A phenylalanine on one of the target's strands lies among other aromatic and aliphatic side chains, with acidic residues nearby. The target is a DUF3617 family protein from unclassified Alphaproteobacteria, possibly a single domain of it, and the binder is a 63-residue minibinder. All structures and binding outcomes here are computed predictions, and none comes from an experiment.

Target: MRSFPLAIALAASLSGASFANAAQPAFVGTWGRDAAQCAVPQELQGAPMVFAKDRYDQHEAHCSFSKVSGKAPGWKISASCLVEGDRQAFDFRLSVHGEALTMTDEFGKQILKRCKSSAGN

Starting binder: MEEEVEELIRELVEYMKARREELGLNTPEDIDRKFKEIRPHIHIQFPGYFRYIRERLREEVLA

Predicted structure:
């Protein structure tokens, strides 16, 4: 019974953690057309797309998101991409349904499958 | 995908060679500049192939 007053102090220090930021959008992950593309290293042409919450990378394309709007299953993204040393704007939409990601812009769309990659990489 | 990339390259080479004078394509830097204009139109459909396509265009359009 004598430990009850101390529990308040412990709860206050643990409450400072920002666990709410651990959730990630469903588009985060590695995506490829098929298992063969999923296995291609980022250093090579034909590499899969690697999405984080605020960027994606694919071979020599590196895109930072300046705006992400919407929520599952669909998002609208404004990005600034560095492609072969050139900065270019790239606006597109994402939708995720199960293990499929659809990426669409004004010129076309692509449907990708979630890669079964190693954890942590 | 490689077949689709090669088909795109053939189409771009044909287009750029046919209009080489009109587009002012005399140097590798001219090819690079033109490819920057093309790249947004193929960004979604040919991810991960841009350097390969650009290098092939430099080689074949100027040949």
């Amino acid at each position: 019974m004598r430990s009850f007053p101390l529990a308040i102090a412990l709860a206050a220090s643990l409450s400072g953690a920002s666990f709410a930021n651990a959730a990630q959008p469903a588009f985060v992950g590695t995506w490829g057309r098929d298992a063969a593309q999923c296995a291609v290293p980022q250093e090579l042409q034909g590499a899969p797309m690697v999405f984080a919450k605020d960027r994606y990378d694919q071979h020599e394309a590196h895109c930072s998101f300046s705006k992400v709007s919407g929520k599952a299953p669909g998002w609208k993204i404004s990005a600034s991409c560095l492609v072969e040393g050139d900065r270019q704007a790239f606006d597109f939409r994402l939708s995720v349904h199960g293990e499929a990601l659809t990426m669409t812009d004004e010129f076309g769309k692509q449907i990708l499958k979630r890669c079964k990659s190693s954890a942590g990489n | 995908m490689e077949e689709e990339v090669e088909e795109l390259i053939r189409e771009l080479v044909e287009y750029m060679k046919a209009r080489r004078e009109e587009l002012g394509l005399n140097t590798p830097e001219d090819i690079d500049r033109k490819f920057k204009e093309i790249r947004p139109h193929i960004h979604i459909q040919f991810p991960g192939y841009f350097r390969y396509i650009r290098e092939r265009l430099r080689e074949e359009v100027l040949a």

That phenylalanine is the target's Phe90. The binder meets it with a loop between its second and third helices, while those helices reach the target's Glu84 and Asp86. Each variant edits the running best, initially the starting binder, and is compared with it.

## Variant 1

The binder edits are leucine 12 to phenylalanine and phenylalanine 50 to tyrosine. Leu12, in helix 1, has no stable target contact; Phe50, in helix 3, rests on target Val83. Predicted affinity is much lower, with no reliable pose. A larger residue at 12 might disturb the binder's fold, but the edits cannot be separated.

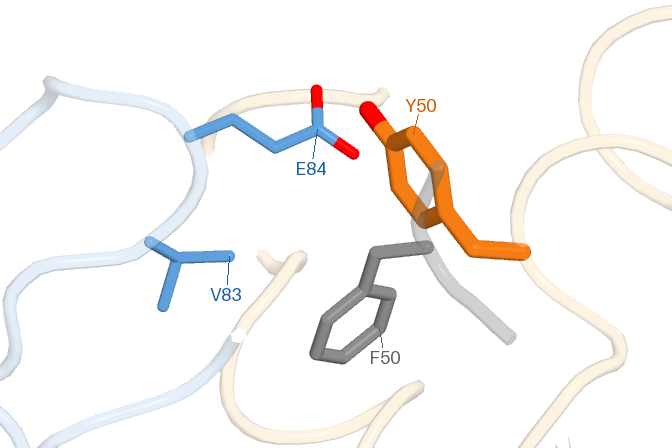
Phenylalanine 50 to tyrosine near target Val83 and Glu84, with the old side chain gray, the new one orange and target residues blue. Throughout, dashed lines are the polar contacts of just the one model drawn; a bond that most other predictions lack is treated as absent in the text.

## Variant 2

Methionine 1 changes to glycine and arginine 51 to isoleucine. The terminal Met1 touches target Arg33, while Arg51, in helix 3, lies against target Glu60 and Glu84. Predicted affinity falls sharply, and the binder's placement is uncertain. Removing a positive charge between acids is a plausible cause.

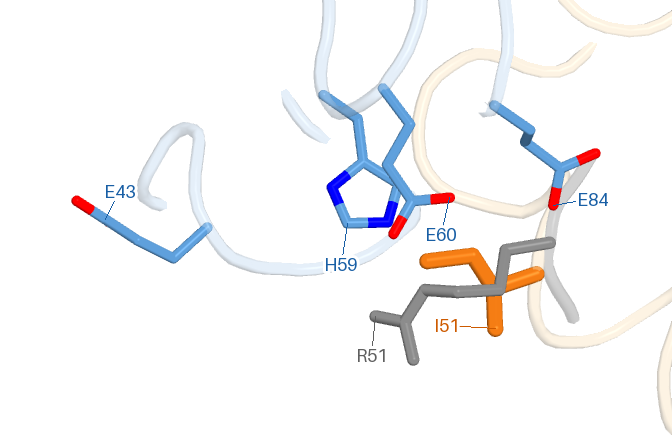
Arginine 51 to isoleucine, overlaid on the earlier pose, near target Glu60 and Glu84.

## Variant 3

Glycine 48 to proline accompanies phenylalanine 50 to tyrosine. In the loop, Gly48 makes a backbone hydrogen bond with target Gly46; Phe50 contacts target Val83. The result is much lower predicted affinity and no dependable pose. Proline restricts the backbone and lacks an amide hydrogen, which may not suit this loop.

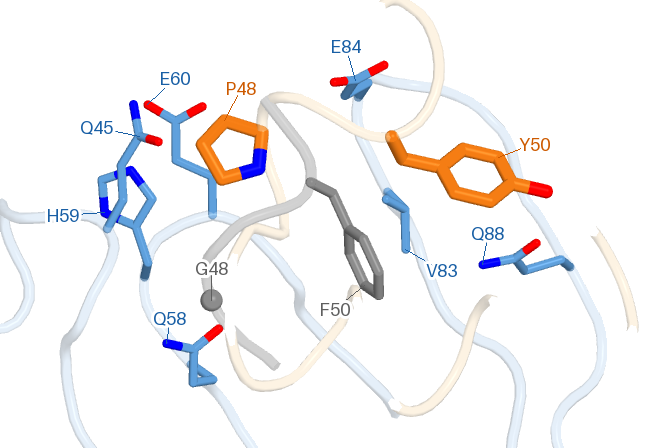
Glycine 48 to proline and phenylalanine 50 to tyrosine, with target Gln45, Gln58 and Val83.

## Variant 4

Proline 47 to valine is paired with phenylalanine 50 to tyrosine. The loop's Pro47 sits against target Gln58 and Gln110, and Phe50 against target Val83. Predicted affinity is much higher, and the running best takes both edits.

The pose shifts. Val47 now nestles against target Ala61, Val83 and Phe90, exchanging polar neighbors for hydrophobic ones. Tyr50 keeps that Val83 contact and adds a hydrogen bond to target Gln88. Both changes make chemical sense, though neither is isolated. Tyr50 evidently can be accommodated, which casts suspicion on its partners in variants 1 and 3.

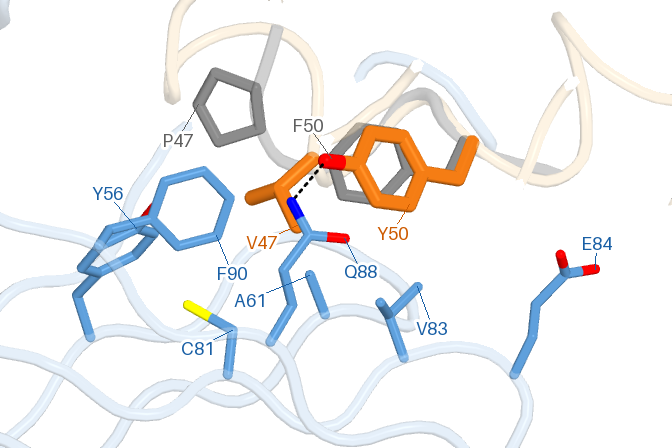
Proline 47 to valine and phenylalanine 50 to tyrosine, the old binder overlaid on the new pose, with target Ala61, Val83, Gln88 and Phe90.

## Variant 5

Next come methionine 1 to glutamine and valine 47 to phenylalanine. Met1 now has no lasting target contact, whereas Val47 touches target Ala61, Val83 and Phe90. Predicted affinity drops steeply, leaving no clear pose. A ring is probably too large for valine's space.

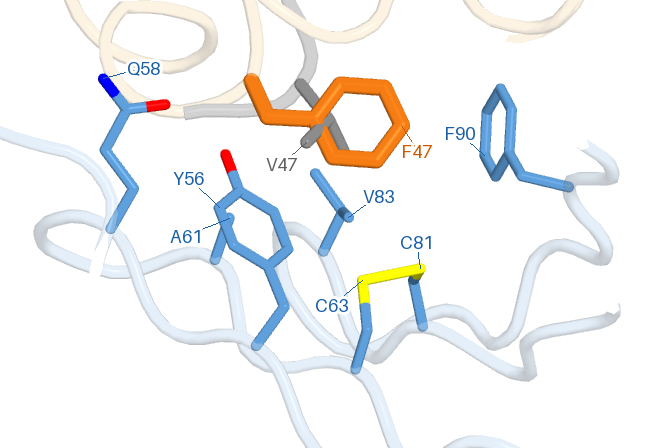
Valine 47 to phenylalanine among target Ala61, Val83 and Phe90.

## Variant 6

Arginine 39 changes to tyrosine and tyrosine 49 to arginine. From helix 2, Arg39 forms a salt bridge with target Asp86 and hydrogen bonds with Gln88. The loop's Tyr49 hydrogen-bonds to target Gln37 and covers target Gln45 and Gly46. Predicted affinity is far lower, without a trustworthy pose. Either loss could matter; tyrosine cannot replace arginine's charge.

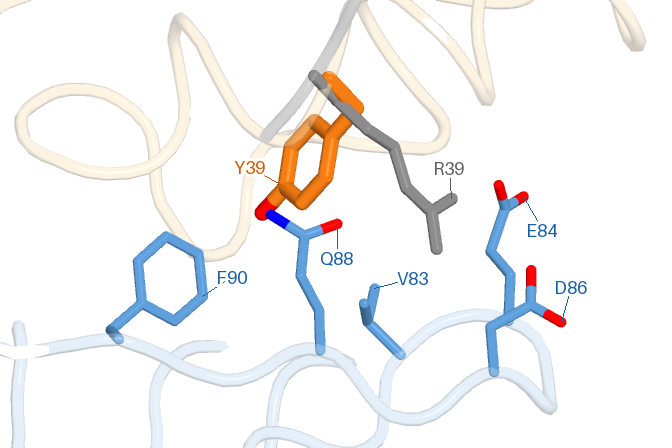
Arginine 39 to tyrosine, overlaid on the earlier pose, near target Asp86 and Gln88.

## Variant 7

The edits are glutamate 4 to aspartate and arginine 39 to leucine. Glu4, in helix 1, only grazes target Arg33 and Gln110; Arg39 bonds to target Asp86 and Gln88. Much lower predicted affinity follows.

Asp4 gains a salt bridge to target Arg33, but Leu39 merely leans on target Gln88, and binder Tyr50 loses its hydrogen bond there. The polar network around that glutamine seems worth more than the new bridge.

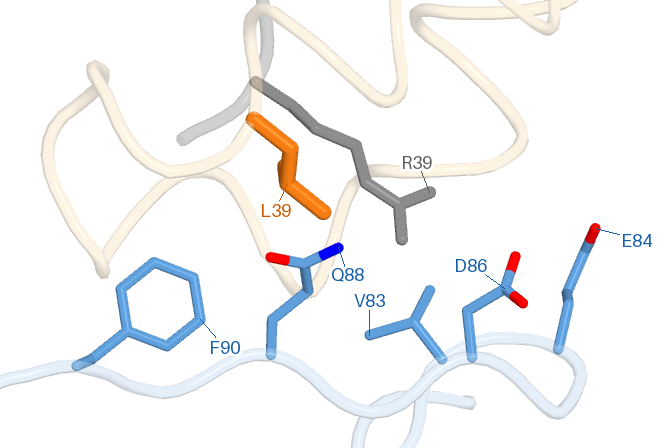
Arginine 39 to leucine beside target Asp86 and Gln88.

## Variant 8

Histidine 43 to leucine comes with arginine 54 to asparagine. The loop's His43 hydrogen-bonds to the target backbone at Met103 and Gly108; Arg54, in helix 3, pairs with target Glu84. Predicted affinity is far lower and the pose unresolved. Leucine's side chain cannot hydrogen-bond and asparagine is uncharged, so both may contribute.

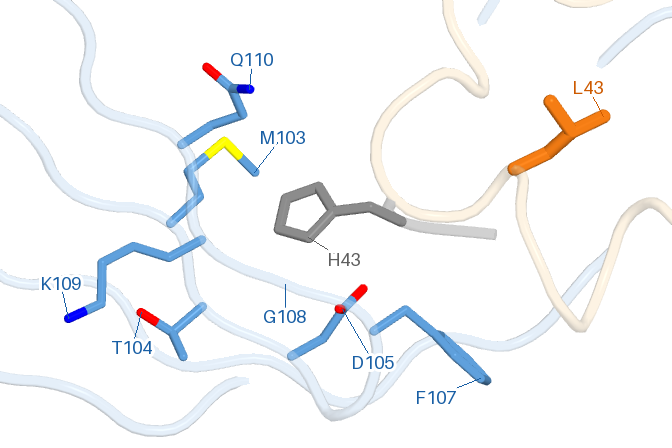
Histidine 43 to leucine, overlaid on the earlier pose, with target Met103, Asp105 and Gly108.

## Variant 9

Histidine 41 changes to asparagine and arginine 51 to lysine. In the loop, His41 touches target Phe107. Arg51 contacts target Glu84 and forms a salt bridge with Glu60. Predicted affinity is lower.

Asn41 still reaches target Phe107, but Lys51 retains only the Glu84 contact. Charge alone may be insufficient without arginine's reach and broad tip.

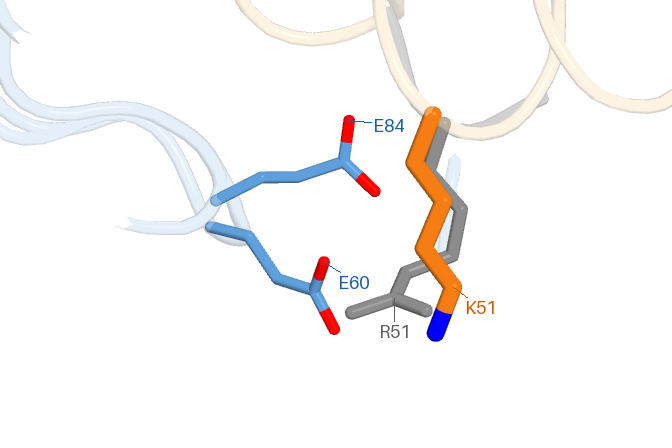
Arginine 51 to lysine near target Glu60 and Glu84.

## Variant 10

Glutamate 4 to lysine joins isoleucine 44 to leucine. Glu4 brushes target Arg33 and Gln110. The loop's Ile44 sits against target Tyr56, Phe90 and Phe92, its backbone bonded to Asp105. Predicted affinity comes out much lower.

Leu44 preserves those contacts and adds target Met103, Lys4 hydrogen-bonds to target Gln110, and binder Val47 loses target Val83. These contacts do not explain so large a decline.

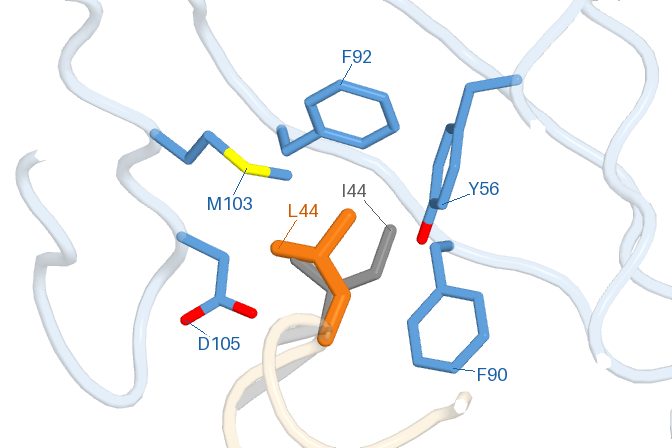
Isoleucine 44 to leucine among target Tyr56, Phe90, Phe92 and Met103.

## Variant 11

Glutamine 45 changes to threonine and tyrosine 50 to lysine. The binder loop's Gln45 hydrogen-bonds to target Gln110; Tyr50 engages target Val83 and Gln88. Predicted affinity is sharply lower, and no convincing pose emerges. Lysine offers no ring to cover the valine, and threonine may be too short to replace glutamine.

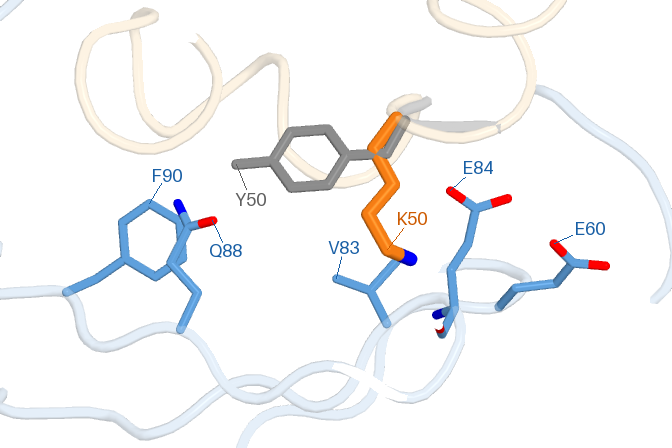
Tyrosine 50 to lysine, overlaid on the earlier pose, near target Val83 and Gln88.

## Variant 12

Here the edits are glutamate 2 to aspartate and histidine 43 to serine. Near the terminus, Glu2 scarcely reaches target Gly46. His43 lies along target Met103, Asp105 and Phe107 through Lys109. Predicted affinity is higher, so both edits enter the running best.

Asp2 forms a salt bridge with target Arg33, and Ser43 hydrogen-bonds to target Asp105 while touching Phe107. Either new pairing could outweigh the contacts lost, including binder Gln45's hydrogen bond to target Gln110.

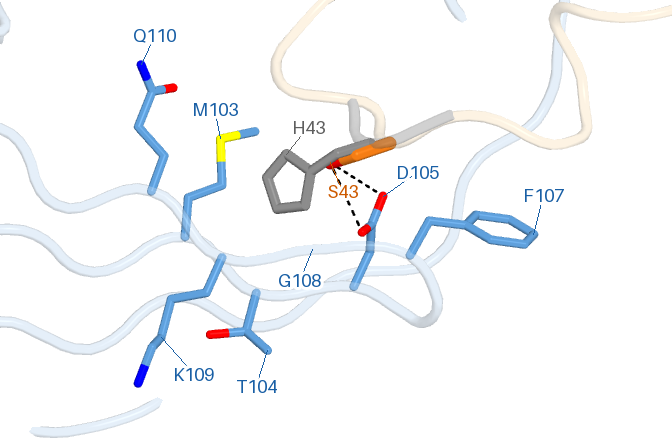
Histidine 43 to serine beside target Asp105 and Phe107.

## Variant 13

Tyrosine 49 to phenylalanine accompanies arginine 54 to asparagine. Tyr49 hydrogen-bonds to target Gln37, and Arg54 forms a salt bridge with target Glu84. This pair lowers predicted affinity.

Phe49 rests on target Gln45 and Gly46 but lacks the bonding hydroxyl, while Asn54 makes no persistent contact. Either missing polar link could be responsible.

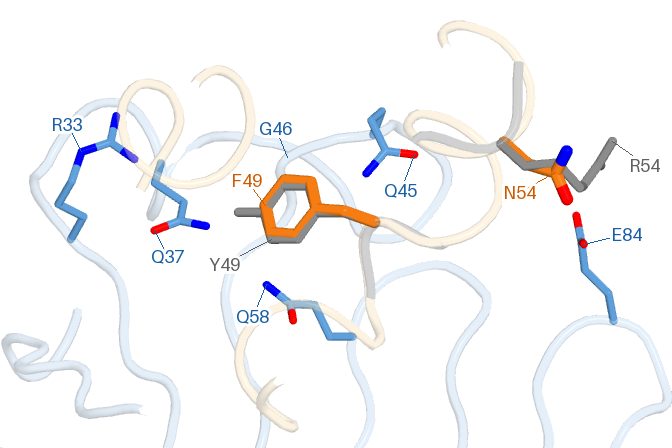
Tyrosine 49 to phenylalanine and arginine 54 to asparagine, with target Gln37, Gln45, Gly46 and Glu84.

## Variant 14

Arginine 39 changes to serine and isoleucine 44 to tyrosine. Arg39 engages target Asp86 and Gln88; Ile44 contacts target Tyr56, Phe90, Phe92 and Met103. Predicted affinity is much lower, with the pose in doubt. Serine is short and uncharged, and tyrosine may crowd the hydrophobic cluster.

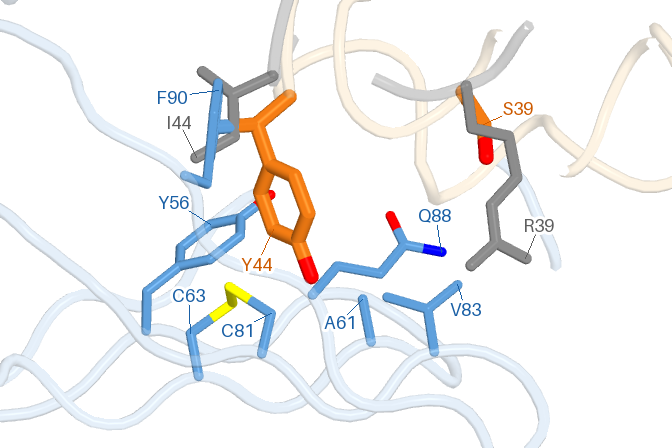
Arginine 39 to serine and isoleucine 44 to tyrosine, with target Tyr56, Gln88 and Phe90.

## Variant 15

Arginine 39 to lysine is combined with serine 43 to methionine. Arg39 bonds to target Asp86 and Gln88, and Ser43 to target Asp105. Predicted affinity falls a long way, and no reliable pose remains. Lysine may not sustain arginine's network, while methionine, like leucine earlier, lacks a side-chain hydrogen-bond donor.

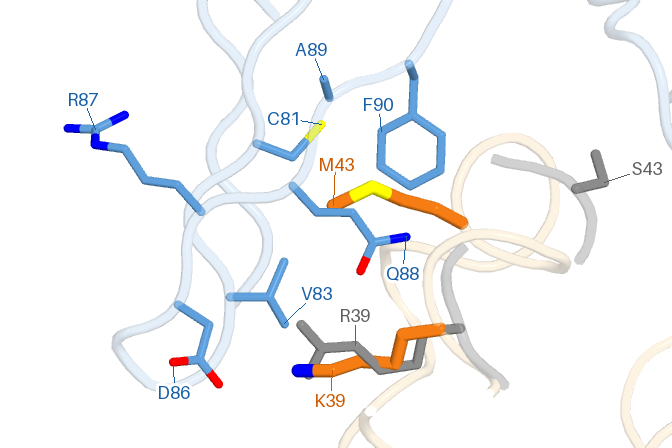
Arginine 39 to lysine and serine 43 to methionine, overlaid on the earlier pose, with target Asp86, Gln88 and Phe90.

## Variant 16

Glycine 48 changes to lysine and tyrosine 52 to phenylalanine. Gly48 makes a backbone hydrogen bond to target Gln45, which Tyr52 touches from helix 3. Predicted affinity is far lower and the placement uncertain. As with proline, the loop may need glycine's flexibility, though the missing hydroxyl could also matter.

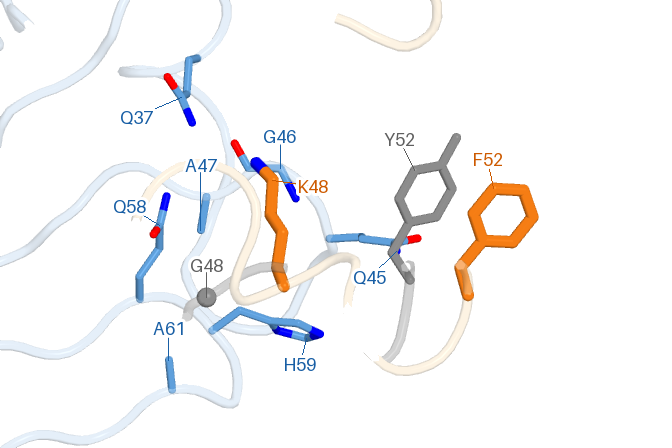
Glycine 48 to lysine and tyrosine 52 to phenylalanine near target Gln45 and Gly46.

## Variant 17

The edits are isoleucine 44 to arginine and valine 47 to tyrosine. Ile44 occupies the target's aromatic cluster, and Val47 touches target Ala61 and Phe90. Predicted affinity is much lower, with no credible pose. Charge and bulk probably suit this hydrophobic surface poorly.

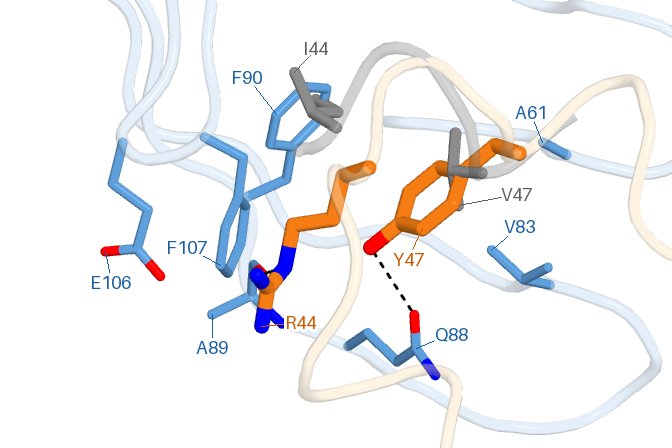
Isoleucine 44 to arginine and valine 47 to tyrosine, with target Ala61, Val83 and Phe90.

## What the predictions favor

The best design is variant 12, carrying Asp2, Ser43, Val47 and Tyr50. Its modelled interface is confident and its predicted affinity much higher than the starting binder's.

Final binder: MDEEVEELIRELVEYMKARREELGLNTPEDIDRKFKEIRPHISIQFVGYYRYIRERLREEVLA

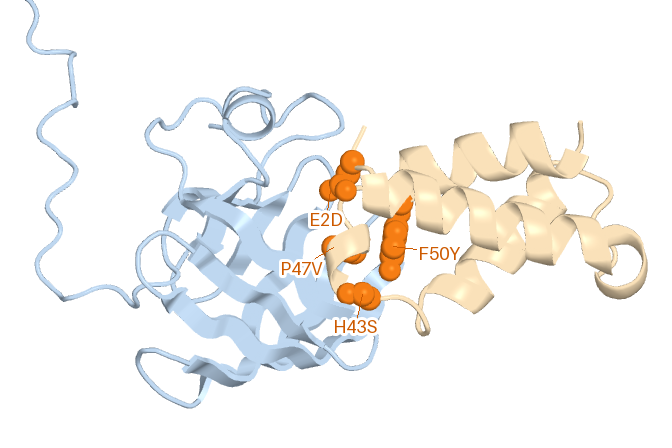
The final complex, with the target pale blue, the binder pale orange and side chains that differ from the start as orange spheres.

Because edits come in pairs, individual preferences remain inferences. At the center, the predictions favor compact, branched hydrophobic residues, binder Ile44 and Val47, against target Phe90 and its neighbors, with glycine at binder position 48.

Around them, the predictions favor specific polar pairings: binder Arg39, Arg51 and Arg54 with target Asp86, Glu60 and Glu84, respectively; binder Tyr49 and Tyr50 with target Gln37 and Gln88; and binder Ser43 and Asp2 with target Asp105 and Arg33.

They argue against rings at binder positions 44 and 47, charge at 44, hydrophobic residues at 43, and replacing Gly48 or the interface arginines, even where lysine preserves the charge.